Designing a minibinder against sarcosine oxidase subunit gamma

The site on sarcosine oxidase subunit gamma from Rhizobiaceae asks a binder to handle three kinds of chemistry at once. Exposed backbone needs hydrogen-bond partners, a helix offers small nonpolar side chains to cover, and charged groups lie close to both. All structures and binding outcomes described here come from computational prediction, not from measurement.

Target sequence: MAYDYQAVHALDGTIGAVPGQRANHLAVHRATAIAVVLAAPGHGAEAAGILVADGAFEARFCGPGEWLVLSEVHAPETLVAELSVRLGAFAFVVDQSHGRVALTLSGPDAARILANGIAVDLHPGAFAVGRAATMLCNHLSVNLARTGVDRFDLVVMRSFAEAFVADLKLMARSHDLSVDFATR

Starting binder, 63 residues: SDEAFEKMLELVKNPENPWNLVRTDDGSVYASVEDEDGKVYSAELDEEKRERFKEAVKERAKQ

Modelled complex:
């Protein structure tokens, strides 16, 4: 899949439409390792304890016994292998590095842009740095995390990524938004 | 704040309460925990707070 990214990425036709970097920016990440962790029945606490111990990756709640795990420092196969070893029989680990697309929206209008398609209150008092949640953006499921005052990290299913970016561009029509692949 | 973190430790012991670990742009690690009413508590975790958060997560009651 990494080879095919440069030739065929879900967003190839979308990315080339917005020139340069503007005040608000959507970065499309090509190298983020993504996994889903599904605790075995009755082992949610053990799985959670293992996930919380490692400082090298993020863990985002998706439901009882289910987390989305992300890393910028592991290759996808390394992340899955390490999680599988650490979790053992307590959980199943599913590689999602090619099934999902990670993006970062940043800039002074980031929350306002998102509010045009997301009903959840994104005021810092309601959606603080460190919070993540799965929600709908114009009928598309997105996992949204606030990772800075004006910074949100997003994960969508690969099959929805083109539509999601098109929606974001429309939501940002009254704001300056640039879109590009992350240089990483 | 230390008060938000202590509340998070109490809340995360309930397996019904969602928790997250996220990394910010400057490399800091934050945790968040949501209570039964949907109120979110968030705190930056240094190494000591991470160990305490881990212990609290392990104390969750099984269902």
């Amino acid at each position: 899949m990494a080879y095919d990214y440069q030739a065929v990425h879900a967003l190839d036709g979308t990315i080339g439409a917005v020139p340069g970097q503007r005040a608000n920016h959507l970065a499309v990440h090509r190298a983020t390792a993504i996994a889903v962790v599904l605790a075995a029945p009755g082992h949610g606490a053990e799985a959670a304890g293992i996930l919380v111990a490692d400082g090298a990756f993020e863990a985002r709640f998706c439901g009882p016994g289910e987390w989305l795990v992300l890393s910028e420092v592991h290759a996808p196969e390394t992340l899955v292998a390490e999680l599988s070893v650490r979790l053992g029989a307590f959980a199943f680990v599913v590689d999602q590095s090619h099934g999902r697309v990670a993006l970062t929206l940043s800039g002074p209008d980031a929350a306002r842009i998102l509010a045009n398609g997301i009903a959840v209150d994104l005021h810092p008092g309601a959606f603080a740095v460190g919070r993540a949640a799965t929600m709908l953006c114009n009928h598309l499921s997105v996992n949204l995390a606030r990772t800075g005052v004006d910074r949100f990290d997003l994960v969508v299913m690969r099959s929805f990524a083109e539509a999601f970016v098109a929606d974001l561009k429309l939501m940002a029509r009254s704001h300056d938004l640039s879109v590009d692949f992350a240089t990483r | 704040s230390d008060e938000a973190f202590e509340k998070m430790l109490e809340l995360v012991k309930n397996p019904e309460n969602p928790w997250n670990l996220v990394r910010t742009d400057d490399g800091s690690v934050y945790a968040s925990v949501e209570d039964e009413d949907g109120k979110v508590y968030s705190a930056e975790l240094d190494e000591e707070k991470r160990e305490r958060f881990k212990e609290a997560v392990k104390e969750r009651a099984k269902q």

The binder's first strand runs along the target's Glu58 to Phe61 strand, while its second helix rests against the target helix bearing Val52. Each trial makes swaps in the parent, the best design so far, and is compared with it.

Trial 1 swaps Pro18 to Asp and Ala31 to Val, and affinity is expected to fall sharply. Loop residue 18 lies against target Phe61 either way, and strand residue 31 has no steady target contact in either form. The contacts do not explain the loss, though replacing a rigid, nonpolar proline with a carboxylate could loosen the loop and suit the aromatic ring less well. The starting design remains the parent.

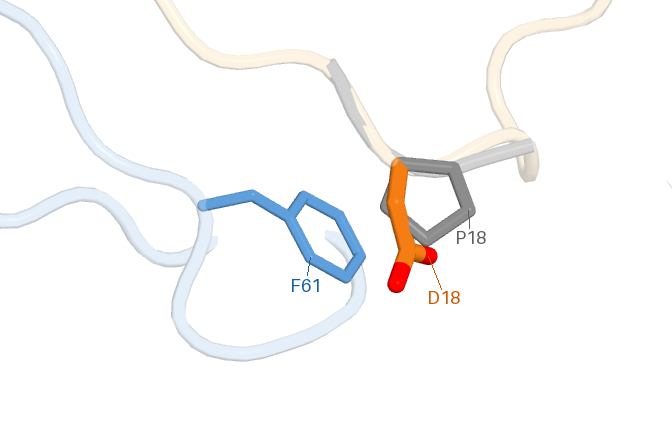
Pro18 to Asp beside target Phe61, with the old side chain gray, the new one orange and target residues blue. Throughout, dashed lines are the polar contacts of just the one model drawn; some don't hold up in repeat predictions, and the text doesn't count them.

In trial 2, Arg23 to Tyr with Asp25 to Gln is expected to reduce affinity. On the first strand, Tyr23 keeps the hydrogen bonds to target Gly55 and Glu58 and adds contact with target Ala56 and Phe57. In the following loop, Gln25 still touches target Arg151, but a neutral amide cannot form the aspartate's salt bridge. Losing charge may outweigh the extra packing, and neither swap is kept.

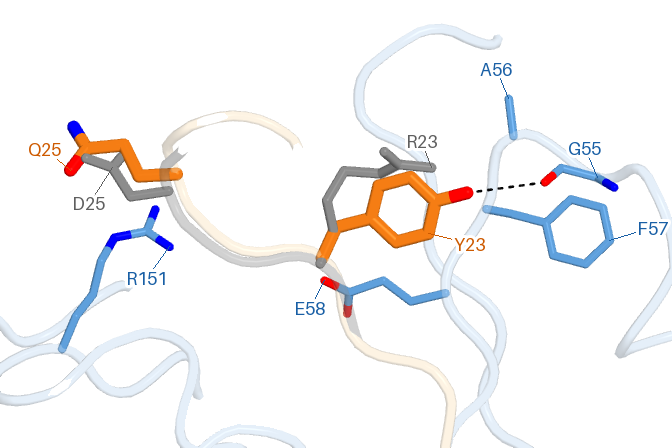
Arg23 to Tyr and Asp25 to Gln, with target Gly55, Ala56, Phe57, Glu58 and Arg151.

Trial 3 combines Val22 to Met and Ser32 to Glu, which are expected to reduce affinity greatly. In the parent, Val22 sits against target Gly130 and Thr147, and Ser32, on the second strand, hydrogen-bonds to the backbone of that glycine. The variant cannot be placed reliably on the target, so it is dropped. Both replacements are longer and may crowd a place where the chains come close.

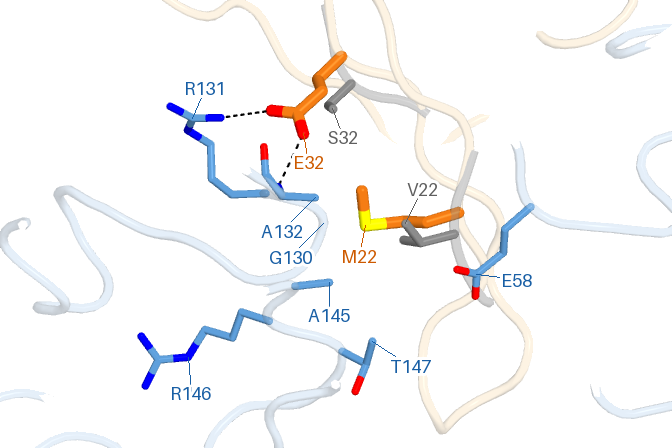
Val22 to Met and Ser32 to Glu, with target residues including Gly130, Arg131, Ala132 and Thr147.

Ser32 to Phe and Lys62 to Arg, in trial 4, lower the expected affinity. The phenyl ring spreads over target Ala128 to Arg131 but has no hydroxyl to bond with target Gly130. Binder Tyr30 and Ser42 also lose their contacts with target Val129, while residue 62, near the chain's end, stays clear of the target. The ring may displace its neighbors, and the parent is unchanged.

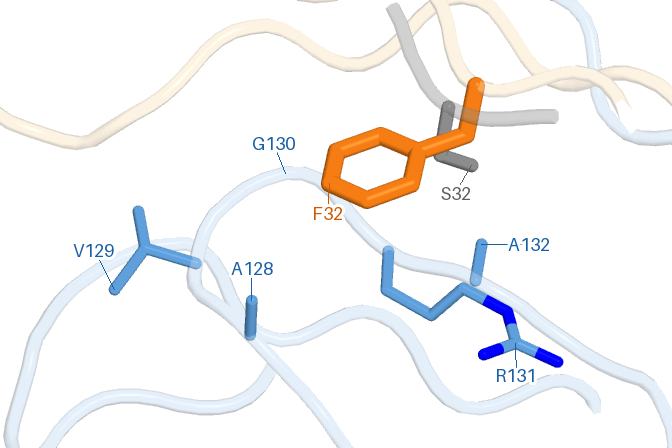
Ser32 to Phe, with target Ala128 through Ala132.

Trial 5 makes Asn20 to Asp and Lys54 to Arg, a pair expected to enhance affinity. On the first strand, Asp20 retains the hydrogen bond to the backbone of target Phe61 and the contact with target Ala132. On the second helix, Arg54 covers target Val52 and Ala53 as lysine did, and also reaches target Gly49. Binder residue 25 gains a backbone hydrogen bond with target Thr147, while binder Ser32 and Ser42 lose their hydrogen bonds to the target.

Arginine's broad end group may cover the helix better, and aspartate may suit the nearby target Arg60 and Arg131, although no salt bridge appears. The two effects cannot be separated. Both swaps enter the new parent.

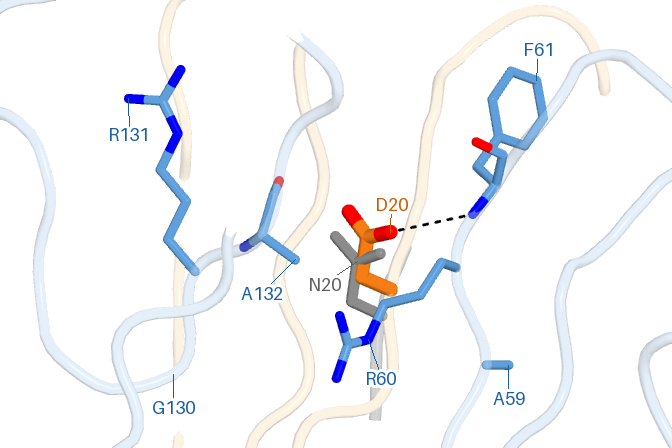
Asn20 to Asp, with target Ala59 to Phe61 and Gly130 to Ala132.

Trial 6 tries Pro18 to Tyr and Arg50 to Asn, and a large drop in affinity is expected. The parent's Pro18 rests on target Phe61, while its Arg50 hydrogen-bonds to the backbone of target Ala53 and lies against target Asp54. No dependable binding arrangement emerges for the variant, which is set aside. Asparagine probably lacks the reach for that bond, and this second replacement of Pro18 leaves the loop's shape as another possible cause.

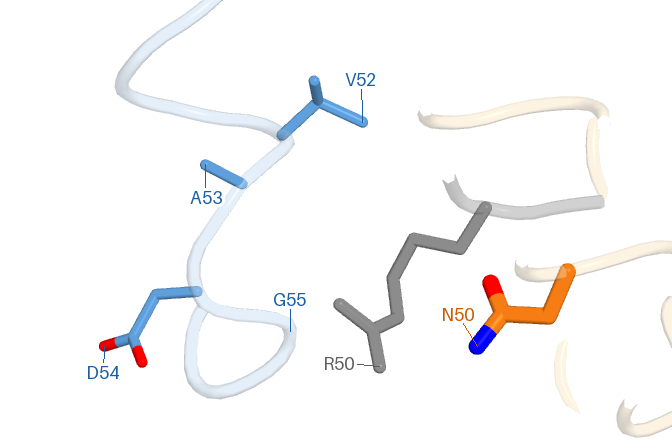
Arg50 to Asn, with target Val52 to Gly55.

With Glu16 to Asn and Phe53 to Trp in trial 7, expected affinity falls steeply. Loop residue Glu16 only grazes target Phe61 and Pro64 in the parent, whereas Phe53, on the second helix, rests on target Val52. The variant's position on the target is uncertain. An indole may be too large for the space the phenyl ring fills, though the loop swap could contribute. Both are discarded.

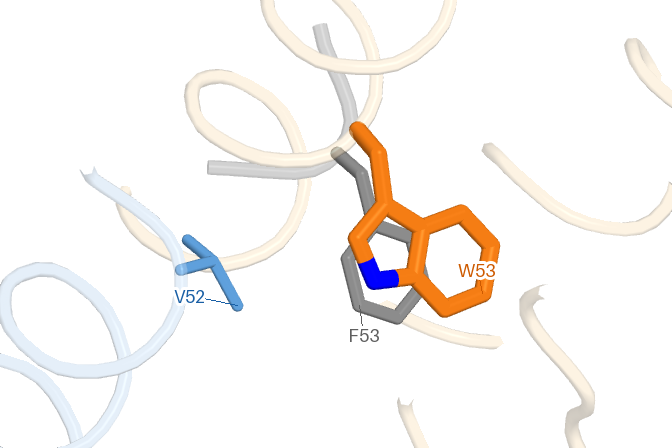
Phe53 to Trp beside target Val52.

Trial 8 swaps the binder's Val22 to Lys and Arg60 to His, and is expected to reduce affinity substantially. Valine fits against target Gly130 and Ala145. Lysine leaves the glycine and forms salt bridges with target Glu58 and Asp153, but also brings its positive charge close to target Arg60. Binder His60 brushes target Ala45, where the arginine made no steady contact, and binder Arg50 loses its hydrogen bond. Repulsion and the cost of shedding water may cancel the salt bridges' benefit. The parent stays.

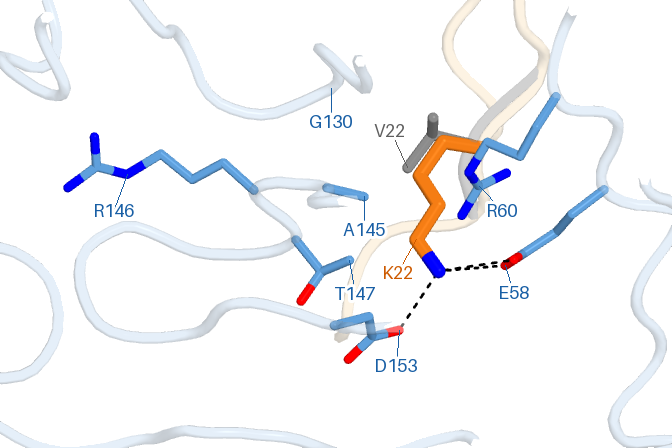
Val22 to Lys, with target residues including Glu58, Arg60, Gly130, Ala145 and Asp153.

In trial 9, Asp20 to Asn and Phe53 to Gln are expected to weaken affinity. The restored Asn20 hydrogen-bonds to the backbones of both target Phe61 and Ala132. Gln53, however, gives up the contact with target Val52, and binder Arg54 and Val57 lose contacts along the same target helix. This suggests that the phenyl ring helps seat one helix on the other, although the loss of charge at position 20 may also matter. Neither swap is retained.

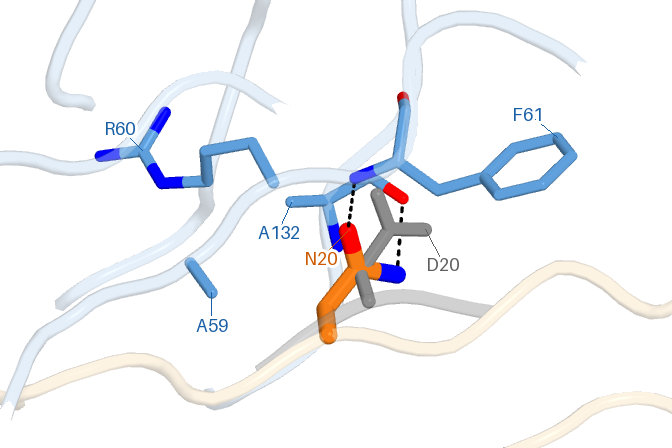
Asp20 to Asn, with target Ala59, Arg60, Phe61 and Ala132.

Trial 10 pairs Glu16 to Ala with Leu21 to Ile, and the expected affinity declines. Residue 16 remains marginal to the interface. On the first strand, Ile21 keeps the backbone hydrogen bond with target Ala59, but its side chain now rests on that alanine instead of target Val52. Branching closer to the backbone probably costs it leucine's reach toward the helix. The parent is kept.

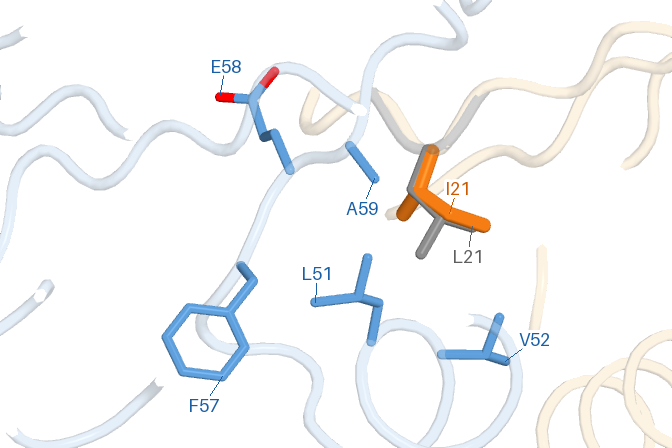
Leu21 to Ile, with target Leu51, Val52, Phe57, Glu58 and Ala59.

Leu21 to Gln and Ser32 to Glu make up trial 11, which is expected to reduce affinity severely. The variant finds no reliable placement and goes no further. Glutamine puts a polar amide where leucine covered target Val52, and glutamate adds bulk and charge where serine only skims target Gly130 to Ala132. Ser32 to Glu also appears in trial 3, which makes it suspect, but it is not tested alone.

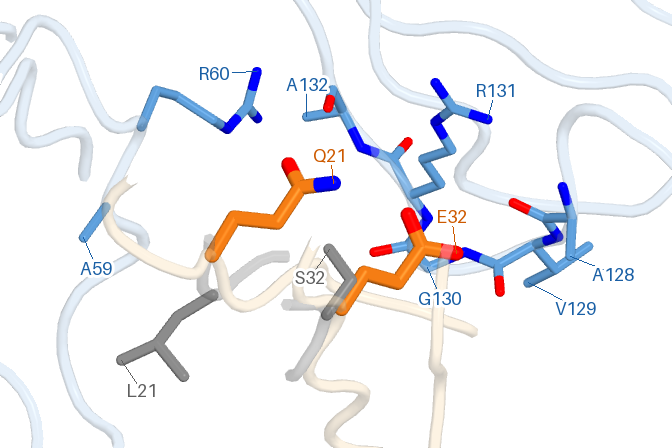
Leu21 to Gln and Ser32 to Glu laid onto the parent's pose, with target Ala59, Arg60 and Ala128 to Ala132.

Trial 12 introduces Asn17 to Tyr and Arg50 to Gln, and expected affinity is much lower. Loop residue 17 loses its faint touch on target Phe61. Gln50 reaches neither target Ala53 nor Asp54, and binder Lys58 comes away from target Gly49. Together with trial 6, this suggests that a long, positive side chain suits the end of the target helix, where backbone carbonyls and an aspartate lie. The swaps are dropped.

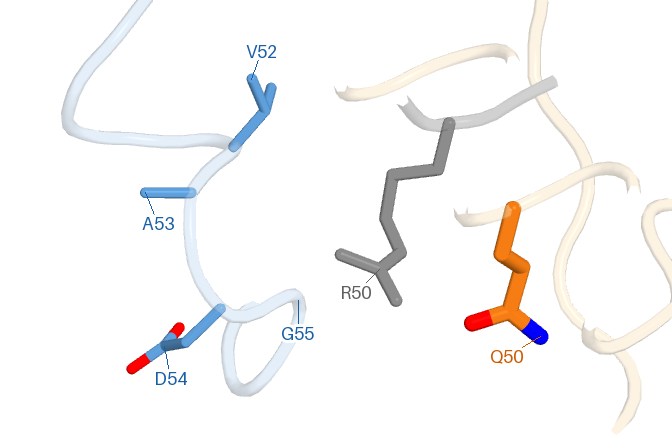
Arg50 to Gln, with target Val52, Ala53, Asp54 and Gly55.

In trial 13, Asp25 to Glu with Val29 to Leu is expected to enhance affinity. Glu25 preserves the backbone hydrogen bond with target Thr147 and the contact with target Arg151, and adds target Gly148. Leu29, on the second strand, lightly touches target Phe57 as well as Gly55, and binder Leu21 gains contact with target Glu58. Each swap adds one carbon without changing charge, so a closer fit is a plausible reason, though neither can take sole credit. This variant becomes the parent.

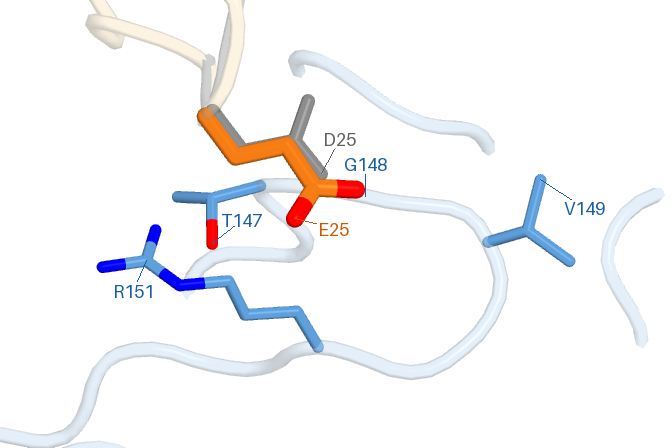
Asp25 to Glu, with target Thr147, Gly148, Val149 and Arg151.

Trial 14 makes Trp19 to Val and Leu21 to Trp, with a reduction in expected affinity. Trp19 spans target Ala48, Val52, Ala59 and Trp67, whereas valine reaches only Val52. The new Trp21 hydrogen-bonds to the backbone of target Val52 and extends toward target Asp54 and Gly55, but binder Arg23 and Arg50 lose their hydrogen bonds in that area. The relocated indole seems to leave a nonpolar patch uncovered while crowding a polar one. The parent stands.

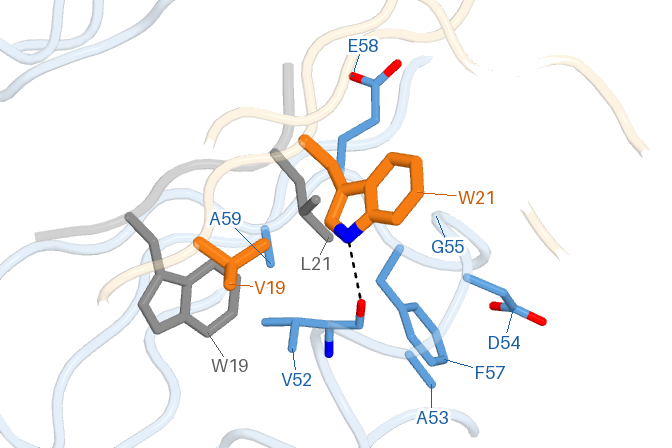
Leu21 to Trp and Trp19 to Val, with target Val52 to Gly55 and Phe57 to Ala59.

Trial 15 swaps Leu21 to Phe and Glu25 to Ile, and is expected to reduce affinity markedly. The variant has no trustworthy bound position and is not kept. A rigid ring may fit poorly where leucine meets target Val52 and Glu58, and isoleucine removes the negative charge beside target Arg151.

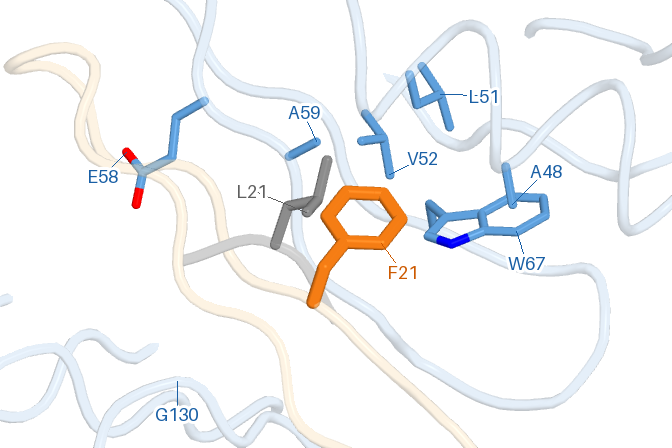
Leu21 to Phe, with target residues including Ala48, Leu51, Val52, Glu58, Ala59 and Trp67.

The best design is that of trial 13, carrying Asn20 to Asp, Asp25 to Glu, Val29 to Leu and Lys54 to Arg. Its interface is confidently predicted, and its affinity is expected to be far higher than the starting design's.

Final binder: SDEAFEKMLELVKNPENPWDLVRTEDGSLYASVEDEDGKVYSAELDEEKRERFREAVKERAKQ

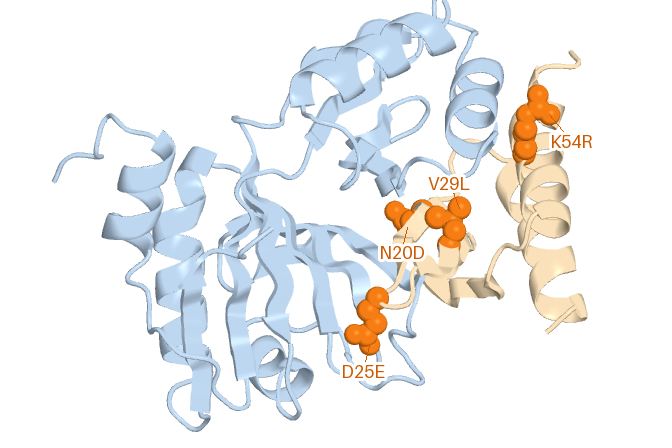
The final complex, with the target pale blue, the binder pale orange and side chains that differ from the start as orange spheres.

Since every trial changes two residues, preferences at single positions are inferences. The predictions favor a binder strand at positions 19 to 24 that hydrogen-bonds along the target backbone, with Pro18 leading into it, Asp at 20 and a compact Val at 22. They favor nonpolar cover around target Val52 from binder Trp19, Leu21 and Phe53, with Val57 and the long Arg54 lying along the same target helix. Among the other charged positions, they favor Arg23 by target Glu58, Arg50 by target Asp54 and Glu25 by target Arg151, the last together with Leu29.

The predictions argue against long or bulky side chains at binder positions 22 and 32, reshaping Leu21, shrinking Trp19, making Phe53 larger or polar, and neutralizing positions 25 or 50. Modest extensions that preserve the existing contacts fare better than new rings or salt bridges gained at their expense.